The starting design is an antibody Fv that sits against a bacterial cold-shock protein, with its light chain (LC) over a patch of aromatic residues and lysines and its heavy chain (HC) reaching toward a neighboring loop. Every structure and binding outcome here comes from a predictive model, and none has been measured.

Target sequence: MPTGTVKWFDHAKGYGFIHPDDGSADLFAHFSSIVETTDARPLARDDHVQYEVGPGKKGPQANTISVIG

Starting design: VH: EVQLVESGGGLVQPGGSLRLSCAASGFGFSRSYIHWVRQAPGKGLEWVGWIRRGGGFTDYADSVKGRFTISADTSKNTAYLQMNSLRAEDTAVYYCARDLNQYFYWGQGTLVTVSS VL: DIQMTQSPSSLSASVGDRVTITCRASQDIGDFVAWYQQKPGKAPKLLIYSASTVYSGVPSRFSGSGSGTDFTLTISSLQPEDFATYYCQQVFELQVTFGQGTKVEIK

Modelled complex:
């Protein structure tokens, strides 16, 4: 299961980027792809996340993103 | 079934205040964001702000920052738009909308008229 | 913020005409575009989302295309009930923005 670290996420705009743990290219992360949990905060820089990689209009993007502890 | 019903619109004088309500009903896991959008008579659609339900996060268009406040009461499944220091240019139909990620689901709108 | 430049601002057309409305985004927004129809006194009604996906129940004469910065709504054969104002919307950012609208009137 792919994992990575949030590089940055702009709360007002609702998107950012994830740096994959395997060293591959940064992945686009959109607010619509974040798994909503009870009291979940927006993604933040340095959050450790898991996700699925899928095609996107700007190249590969992260889908089904969740914060892992 | 998702439903959004705005209320609280009316006539108010410049400098006055008014609070709009957006009563929501329905089901779904991805109901994170409620927006307010307004439309002045004969004009286009203008985004006003959003609130993330359950999280207390908000953002506003520059035209209303400092004058408008969006809040929610989760026990009543209702979002609010508190409008202060109203100006004539705030005259519009105000819609609340649920963000469904790829598009909006709209309420019917409520008219606010700011006039002497 | 992302500007959506919609054209034309109005047009006159006859029943049966092919109508094309365009939106241009100020930056690459992928396919994060929705199109709405609005009649006087009513809320916007969804036609197209994800730039090209026709919403359930919308007649097949409506179609959308585009990706990146340039997007098009097409009505292949205009019907009497299609006289309305049309808006594009970017949903790439949480601070959504709309095109200025295109009023489609009876010629």
């Amino acid at each position: 299961m792919p994992t990575g670290t949030v590089k940055w996420f702009d709360h007002a705009k609702g998107y950012g980027f994830i740096h994959p743990d395997d060293g591959s290219a940064d992945l686009f992360a959109h607010f619509s792809s974040i798994v909503e949990t009870t009291d979940a905060r927006p993604l933040a820089r340095d959050d450790h996340v898991q996700y699925e990689v899928g095609p996107g209009k700007k190249g590969p993007q992260a889908n089904t993103i969740s914060v892992i502890g | 079934e998702v439903q959004l019903v705005e209320s609280g619109g009316g006539l108010v004088q410049p400098g006055g205040s008014l609070r709009l309500s957006c009563a929501a009903s329905g089901f779904g896991f991805s109901r994170s964001y409620i927006h307010w959008v307004r439309q002045a008579p004969g004009k286009g659609l203008e985004w006003v702000g959003w609130i993330r339900r359950g999280g207390g996060f908000t953002d506003y268009a520059d035209s209303v920052k400092g004058r408008f406040t969006i809040s929610a009461d989760t026990s009543k499944n209702t979002a609010y738009l508190q409008m202060n220091s109203l100006r004539a240019e705030d005259t519009a139909v105000y819609y609340c909308a649920r963000d469904l990620n790829q598009y909006f689901y709209w309420g019917q709108g409520t008219l606010v008229t700011v006039s002497s | 913020d992302i500007q959506m430049t919609q054209s034309p601002s109005s047009l006159s057309a006859s029943v049966g005409d092919r109508v094309t409305i365009t939106c241009r985004a100020s930056q690459d927004i992928g396919d994060f575009v929705a199109w709405y129809q609005q009649k006087p006194g009513k809320a916007p009604k969804l036609l197209i989302y994800s730039a090209s996906t026709v919403y359930s129940g919308v007649p097949s004469r409506f179609s959308g295309s585009g990706s990146g910065t340039d997007f098009t709504l097409t009505i292949s054969s205009l019907q009497p009930e299609d006289f309305a104002t049309y808006y594009c919307q970017q949903v790439f950012e949480l601070q959504v923005t709309f095109g200025q609208g295109t009023k489609v009137e009876i010629k």

Numbering runs sequentially along each chain, and binder residues are marked HC or LC. LC CDR3 makes much of the initial contact. LC Phe92 rests on target Tyr15, Phe28 and Lys58, with a backbone hydrogen bond to target His30. LC Glu93 lies against target Lys13 and Tyr15, while LC Leu94 pairs backbone to backbone with that lysine and covers target Gly14 and Phe31. In LC CDR1, Asp28, Asp31 and Phe32 meet target Lys58, Lys57 and His30, respectively. HC Arg52 forms a salt bridge with target Glu36, HC Phe57 leans on target Pro42, and HC Asn101 touches target Ser32.

What happens when the first round introduces HC Ile34Met and HC Leu100Tyr? The calculation favors the pair, which becomes the working design. Neither position, in CDR1 and CDR3 respectively, holds a steady contact before or after. Elsewhere, HC Trp50 gains contact with target Ala12, HC Arg52 with target Pro42 and LC Phe32 with target Phe28, while HC Asn101 leaves target Ser32. The benefit may come indirectly, through how the loops settle.

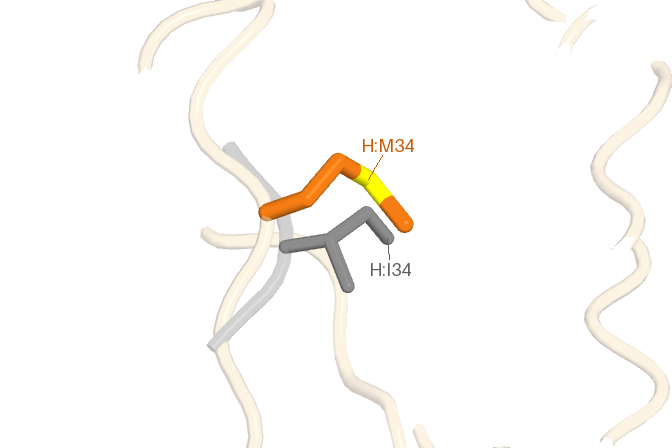
HC Ile34Met has no target residue near enough to draw; in the close-ups, old side chains are gray, new ones orange and target residues blue. Dashes in these pictures mark polar contacts in a single prediction; the description keeps to bonds found in a majority of the models.

How does HC Ser30Val fare together with LC Phe32Leu? This combination is strongly disfavored, and no reliable bound arrangement emerges. HC Ser30 had no lasting contact, whereas LC Phe32 lay against target Phe28 and His30. Losing a flat ring beside those aromatic side chains is the likelier cause, though the substitutions are not tested separately.

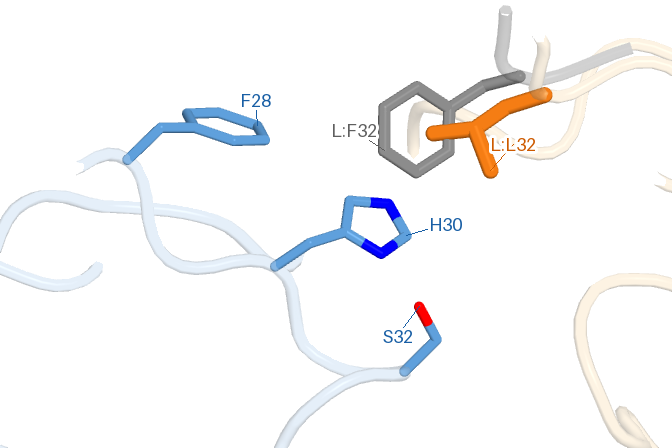
LC Phe32Leu is shown with target Phe28, His30 and Ser32.

What about HC Arg52His with HC Asp99Phe? The calculation favors them by a wide margin, and both enter the working design. In CDR2, HC His52 keeps the arginine's contact with target Pro42 and adds target Arg41, plausibly because a compact, mostly neutral ring suits a positive neighbor. In CDR3, HC Phe99 touches target Ser32 as well as the Phe31 that the aspartate already met. HC Trp50 loses target Ala12. Either substitution could account for the gain.

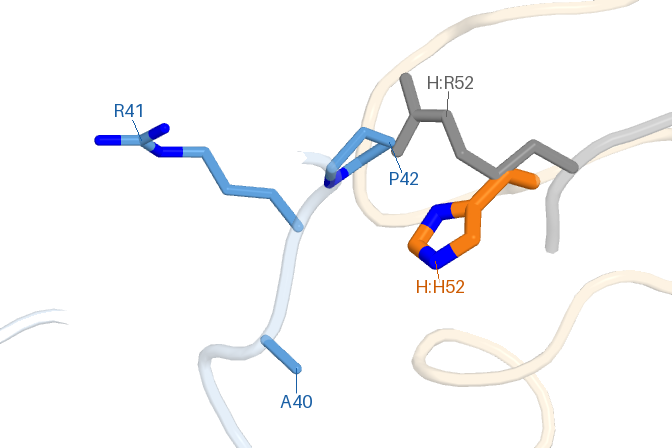
HC Arg52His is shown with target Ala40, Arg41 and Pro42.

Does the next round, HC Asn101Lys with LC Phe32Tyr, shift the prediction? It comes out about even, so the working design stands. HC position 101 has no stable contact with either side chain. LC Tyr32 lies on target Phe28 and His30 just as phenylalanine does, suggesting that there is room for a hydroxyl when the ring is preserved.

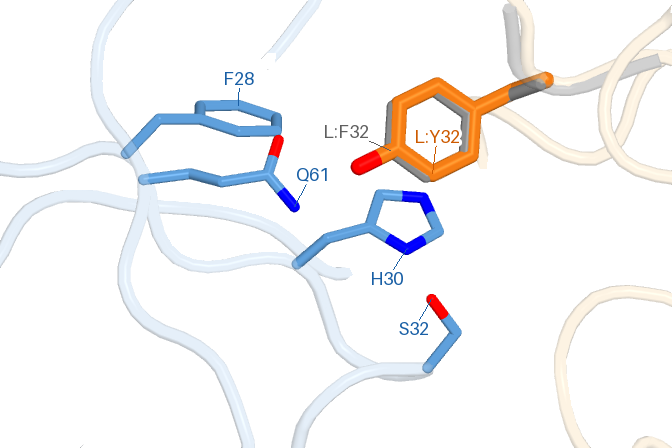
LC Phe32Tyr is shown with target Phe28, His30, Ser32 and Gln61.

And if HC Asn101Lys is paired with HC Gly28Thr? The calculation is indifferent, and neither is kept. Neither the CDR1 position nor the CDR3 position engages the target steadily, before or after, which fits the lack of effect.

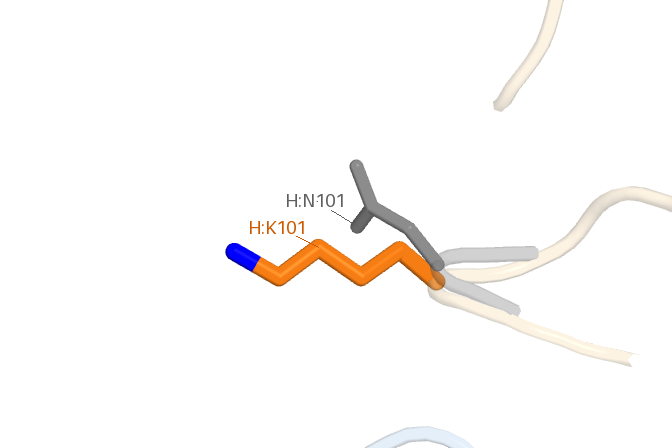
HC Asn101Lys is shown, with no target residue within drawing range.

What follows from HC Ser32Asp, HC Phe57Tyr and LC Leu94Phe? The trio is heavily disfavored. LC Phe94 retains leucine's contacts and adds target His11, but HC Tyr57 loses that same histidine, keeping only target Pro42. HC Asp32, like the serine, finds no partner. HC Arg31 also comes off target Ala40, and HC His52 off target Pro42. The larger LC residue may disturb the heavy chain's fit, although any of the three could contribute.

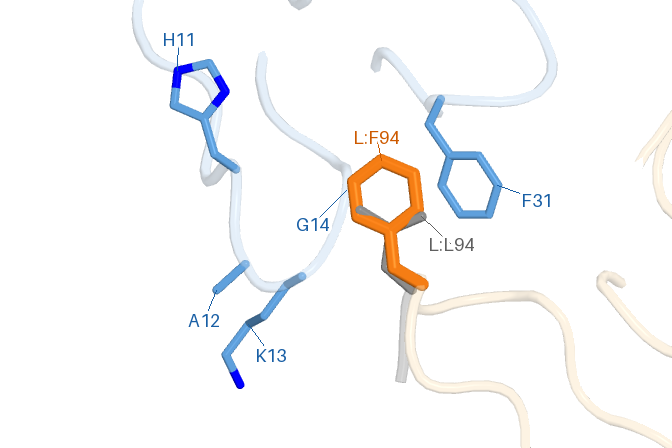
LC Leu94Phe is shown with target His11, Ala12, Lys13, Gly14 and Phe31.

How are HC Arg98His and LC Leu94Met received? They are disfavored. LC Met94 preserves the backbone bond to target Lys13 and the packing on target Lys13, Gly14 and Phe31. HC position 98, at the base of CDR3, has no steady contact in either form. HC Arg31 slips from target Ala40, but otherwise the contacts leave the decline unexplained.

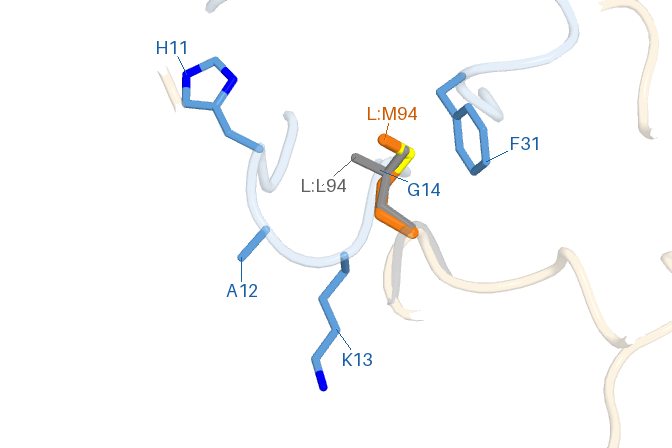
LC Leu94Met is shown with target His11, Ala12, Lys13, Gly14 and Phe31.

Where do HC Gly54Ala and LC Asp31Gly leave the design? The calculation finds little difference, and they are not carried forward. HC Ala54, in CDR2, grazes target Ala40 and Arg41 as glycine does. LC Gly31 gives up the aspartate's contact with target Lys57, which therefore seems dispensable.

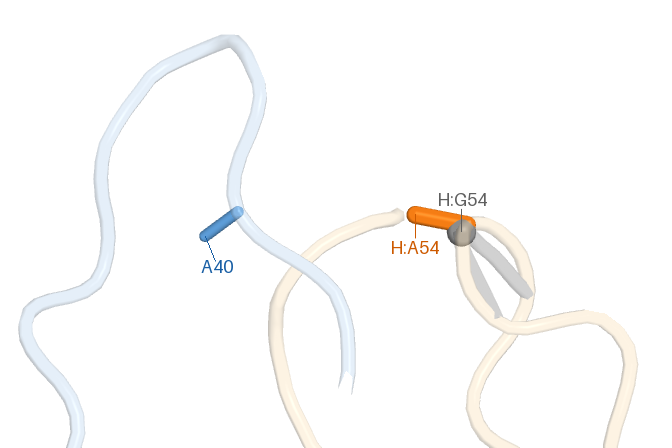
HC Gly54Ala is shown with target Ala40.

What does a round of HC Asp59Asn, LC Phe32Asp and LC Leu94Pro bring? It is sharply disfavored, and the model cannot place the binder with confidence. HC Asp59 only brushed target Ala12, so suspicion falls on the light chain. Aspartate removes the ring that lay on target Phe28 and His30. Proline restricts the backbone and lacks an amide hydrogen, at the very position that paired with target Lys13.

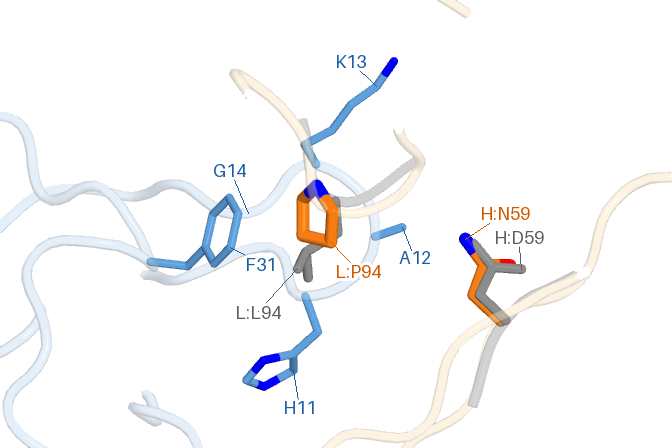
LC Leu94Pro and HC Asp59Asn are shown with target His11, Ala12, Lys13, Gly14 and Phe31.

Suppose the substitutions are HC Phe57Met, HC Phe99Asn and LC Leu94Phe: what then? The calculation disfavors them, and the binder shifts on the target. HC Met57 keeps target Pro42 but loses His11. HC Asn99 leaves target Phe31 and hydrogen-bonds to the backbone of target Ser32. LC Phe94 still covers target Gly14 and Phe31 but loses its hold on Lys13, backbone bond included.

In the shifted position, HC Ser30 and HC Arg31 form hydrogen bonds to target Asp39 and Thr37, respectively. These apparently fail to repay the losses, which also include HC Arg31 on target Ala40, HC Tyr33 on target Phe31 and HC His52 on target Arg41.

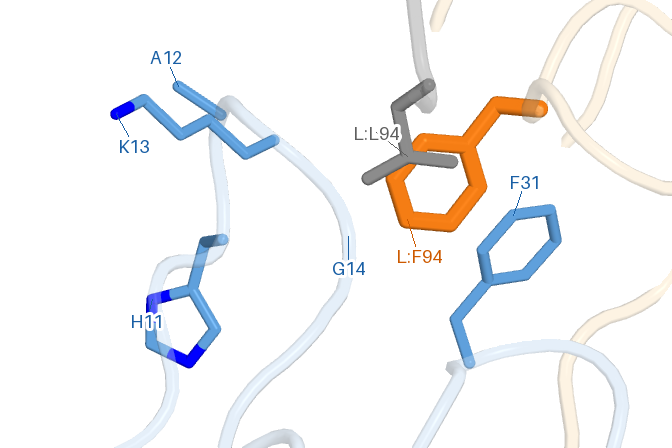
LC Leu94Phe is shown with target His11, Ala12, Lys13, Gly14 and Phe31.

How does LC Leu94Phe do alongside HC Tyr33Asp? The pair is strongly disfavored. LC Phe94 keeps leucine's contacts and reaches target His11, but HC Asp33 abandons the tyrosine's packing on target Phe31, and HC Arg31 loses target Ala40. A short, charged side chain is probably a poor replacement for a ring against phenylalanine. LC Leu94Phe is common to three disfavored rounds, though in none does it appear alone.

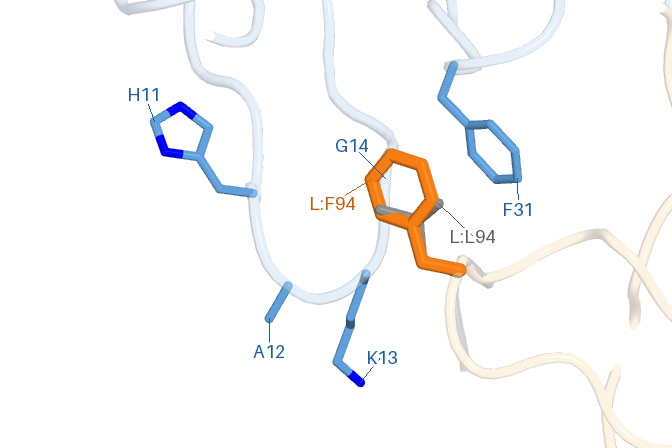
LC Leu94Phe is shown with target His11, Ala12, Lys13, Gly14 and Phe31.

What is the verdict on HC Phe99Tyr with LC Phe32His? The calculation disfavors them by a large margin. HC Tyr99 holds target Phe31 but loses Ser32, and LC His32 holds target His30 but loses Phe28. LC Val91 forfeits its backbone bond to target His30, LC Glu93 its salt bridge to target Lys13, and HC His52 its contact with target Arg41. In exchange, LC Phe92 packs against target His30 and LC Glu93 hydrogen-bonds to target Tyr15. The smaller, more polar histidine may cover the aromatic patch poorly, though the new HC hydroxyl could also matter.

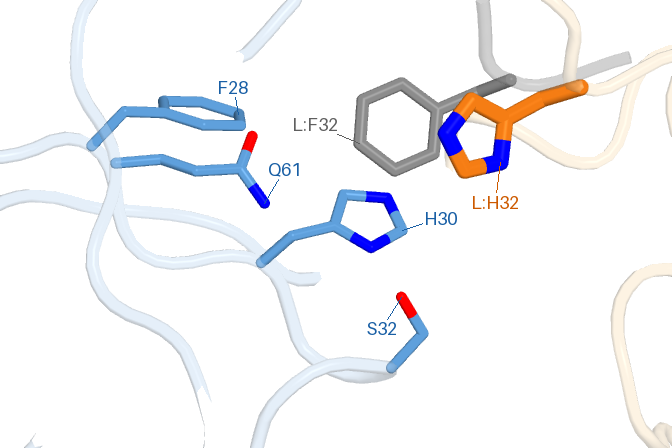
LC Phe32His is shown with target Phe28, His30, Ser32 and Gln61.

What comes of HC Phe99Ala, HC Asn101Lys and LC Gln95Arg? These are favored, and all three join the working design. HC Ala99 only skims target Phe31, where the ring had rested on target Phe31 and Ser32. HC Lys101 now lightly touches both, while LC position 95, in CDR3, remains without a steady partner. The lysine made no evident difference in earlier pairings, so the alanine may give it room, but the contacts do not clearly explain the gain. A large ring at HC position 99 is evidently not required.

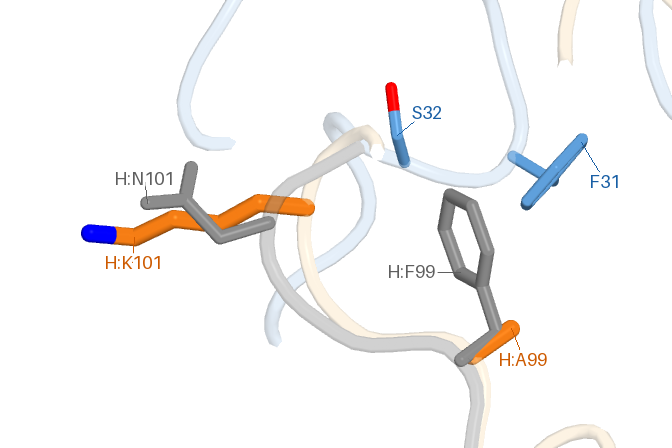
HC Phe99Ala and HC Asn101Lys are shown with target Phe31 and Ser32.

How does the calculation treat HC Gly55Gln and LC Gly30Asp? It disfavors them. Both glycines made only glancing contact. HC Gln55 now presses on target Arg41 and Pro42, and LC Asp30 lies against target Lys57 and hydrogen-bonds to its backbone. However, LC Phe92 loses target Lys58. The added contacts may not offset that loss, or these loops may need glycine's flexibility.

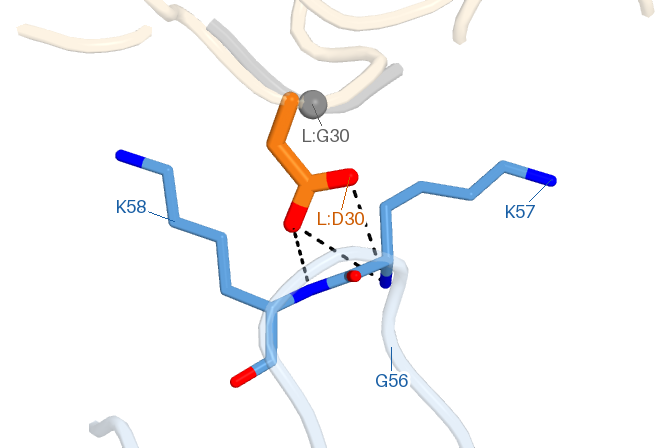
LC Gly30Asp is shown with target Gly56, Lys57 and Lys58.

What if LC CDR1 takes Asp28Ser and Gly30Ser? This round is disfavored. LC Asp28 had a salt bridge and a backbone hydrogen bond to target Lys58, which serine hardly reaches. LC Ser30 brushes target Lys57, whereas glycine brushed both lysines. The missing negative charge is a plausible cause, though losing the glycine may contribute.

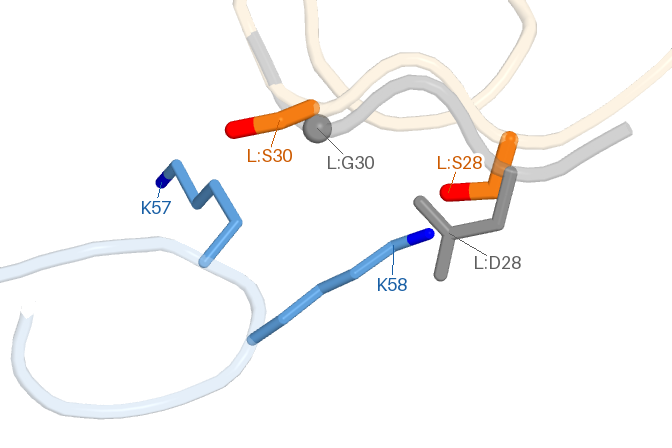
LC Asp28Ser and LC Gly30Ser are shown with target Lys57 and Lys58.

Which way do HC Ser30Ala and HC Gly55Arg move the prediction? The calculation disfavors the pair. HC Ala30 loses a faint touch on target Ala40. HC Arg55 packs against target Arg41 and Pro42, bringing two positive charges close together, while HC Arg98 gains a salt bridge to target Glu36. Repulsion may matter, but neutral glutamine at HC position 55 was also part of a disfavored pair, so bulk could be the shared problem.

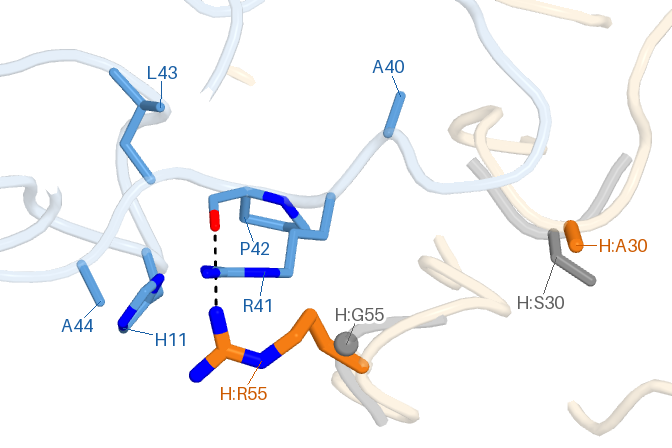
HC Gly55Arg and HC Ser30Ala are shown with target His11, Ala40, Arg41, Pro42, Leu43 and Ala44.

What results from HC Gly54Asp with LC Leu94Ile? They are disfavored, and the working design is unchanged. LC Ile94 reproduces leucine's contacts. HC Asp54 loses glycine's light contact with target Asp39, Ala40 and Arg41, and HC His52 comes off target Arg41, although HC Ser32 and HC Arg98 gain polar contacts with target Glu36. Since alanine was tolerated at HC position 54, aspartate's size or charge may be unwelcome near target Asp39, but isoleucine's different branching cannot be ruled out.

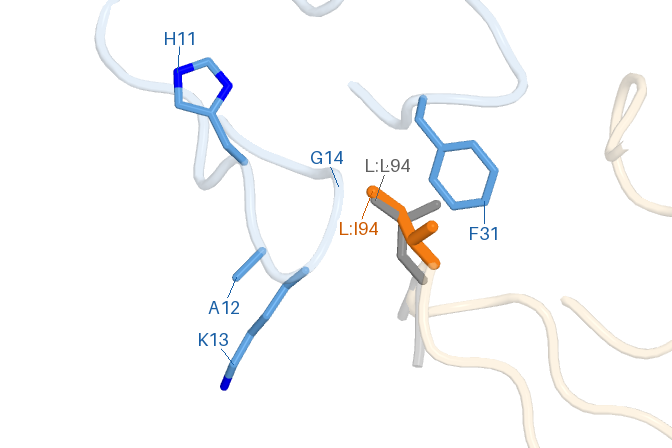
LC Leu94Ile is shown with target His11, Ala12, Lys13, Gly14 and Phe31.

The best design overall is the one from round thirteen, which the calculation strongly favors over the start and models with a confident interface. Relative to the start, it carries HC Ile34Met, HC Arg52His, HC Asp99Ala, HC Leu100Tyr, HC Asn101Lys and LC Gln95Arg.

Final design: VH: EVQLVESGGGLVQPGGSLRLSCAASGFGFSRSYMHWVRQAPGKGLEWVGWIHRGGGFTDYADSVKGRFTISADTSKNTAYLQMNSLRAEDTAVYYCARAYKQYFYWGQGTLVTVSS VL: DIQMTQSPSSLSASVGDRVTITCRASQDIGDFVAWYQQKPGKAPKLLIYSASTVYSGVPSRFSGSGSGTDFTLTISSLQPEDFATYYCQQVFELRVTFGQGTKVEIK

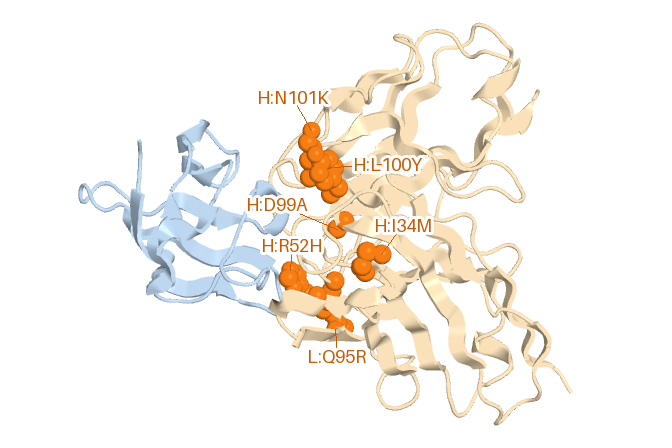
The whole final complex is shown with the target pale blue, the binder pale orange and the side chains that differ from the start as orange spheres.

For this target, the predictions favor aromatic cover on the exposed rings: LC Phe92 against target Tyr15 and Phe28, phenylalanine or tyrosine at LC position 32 against target Phe28 and His30, and HC Tyr33 against target Phe31. They favor LC Leu94, with its backbone paired to target Lys13, and acidic LC Asp28 and LC Glu93 facing target Lys58 and Lys13. On the heavy chain, the preferred arrangement puts HC His52 on target Arg41 and Pro42, HC Phe57 on target His11 and Pro42, and a small HC Ala99 together with HC Lys101 near target Phe31.

Because the substitutions came in groups, individual preferences remain inferences. Even so, the predictions argue against leucine, aspartate or histidine at LC position 32, replacing LC Leu94 or HC Tyr33, removing the charge at LC position 28, and putting anything larger than alanine at HC position 54 or a long side chain at HC position 55. They favor preserving the aromatic packing and backbone pairing over adding contacts around the edge.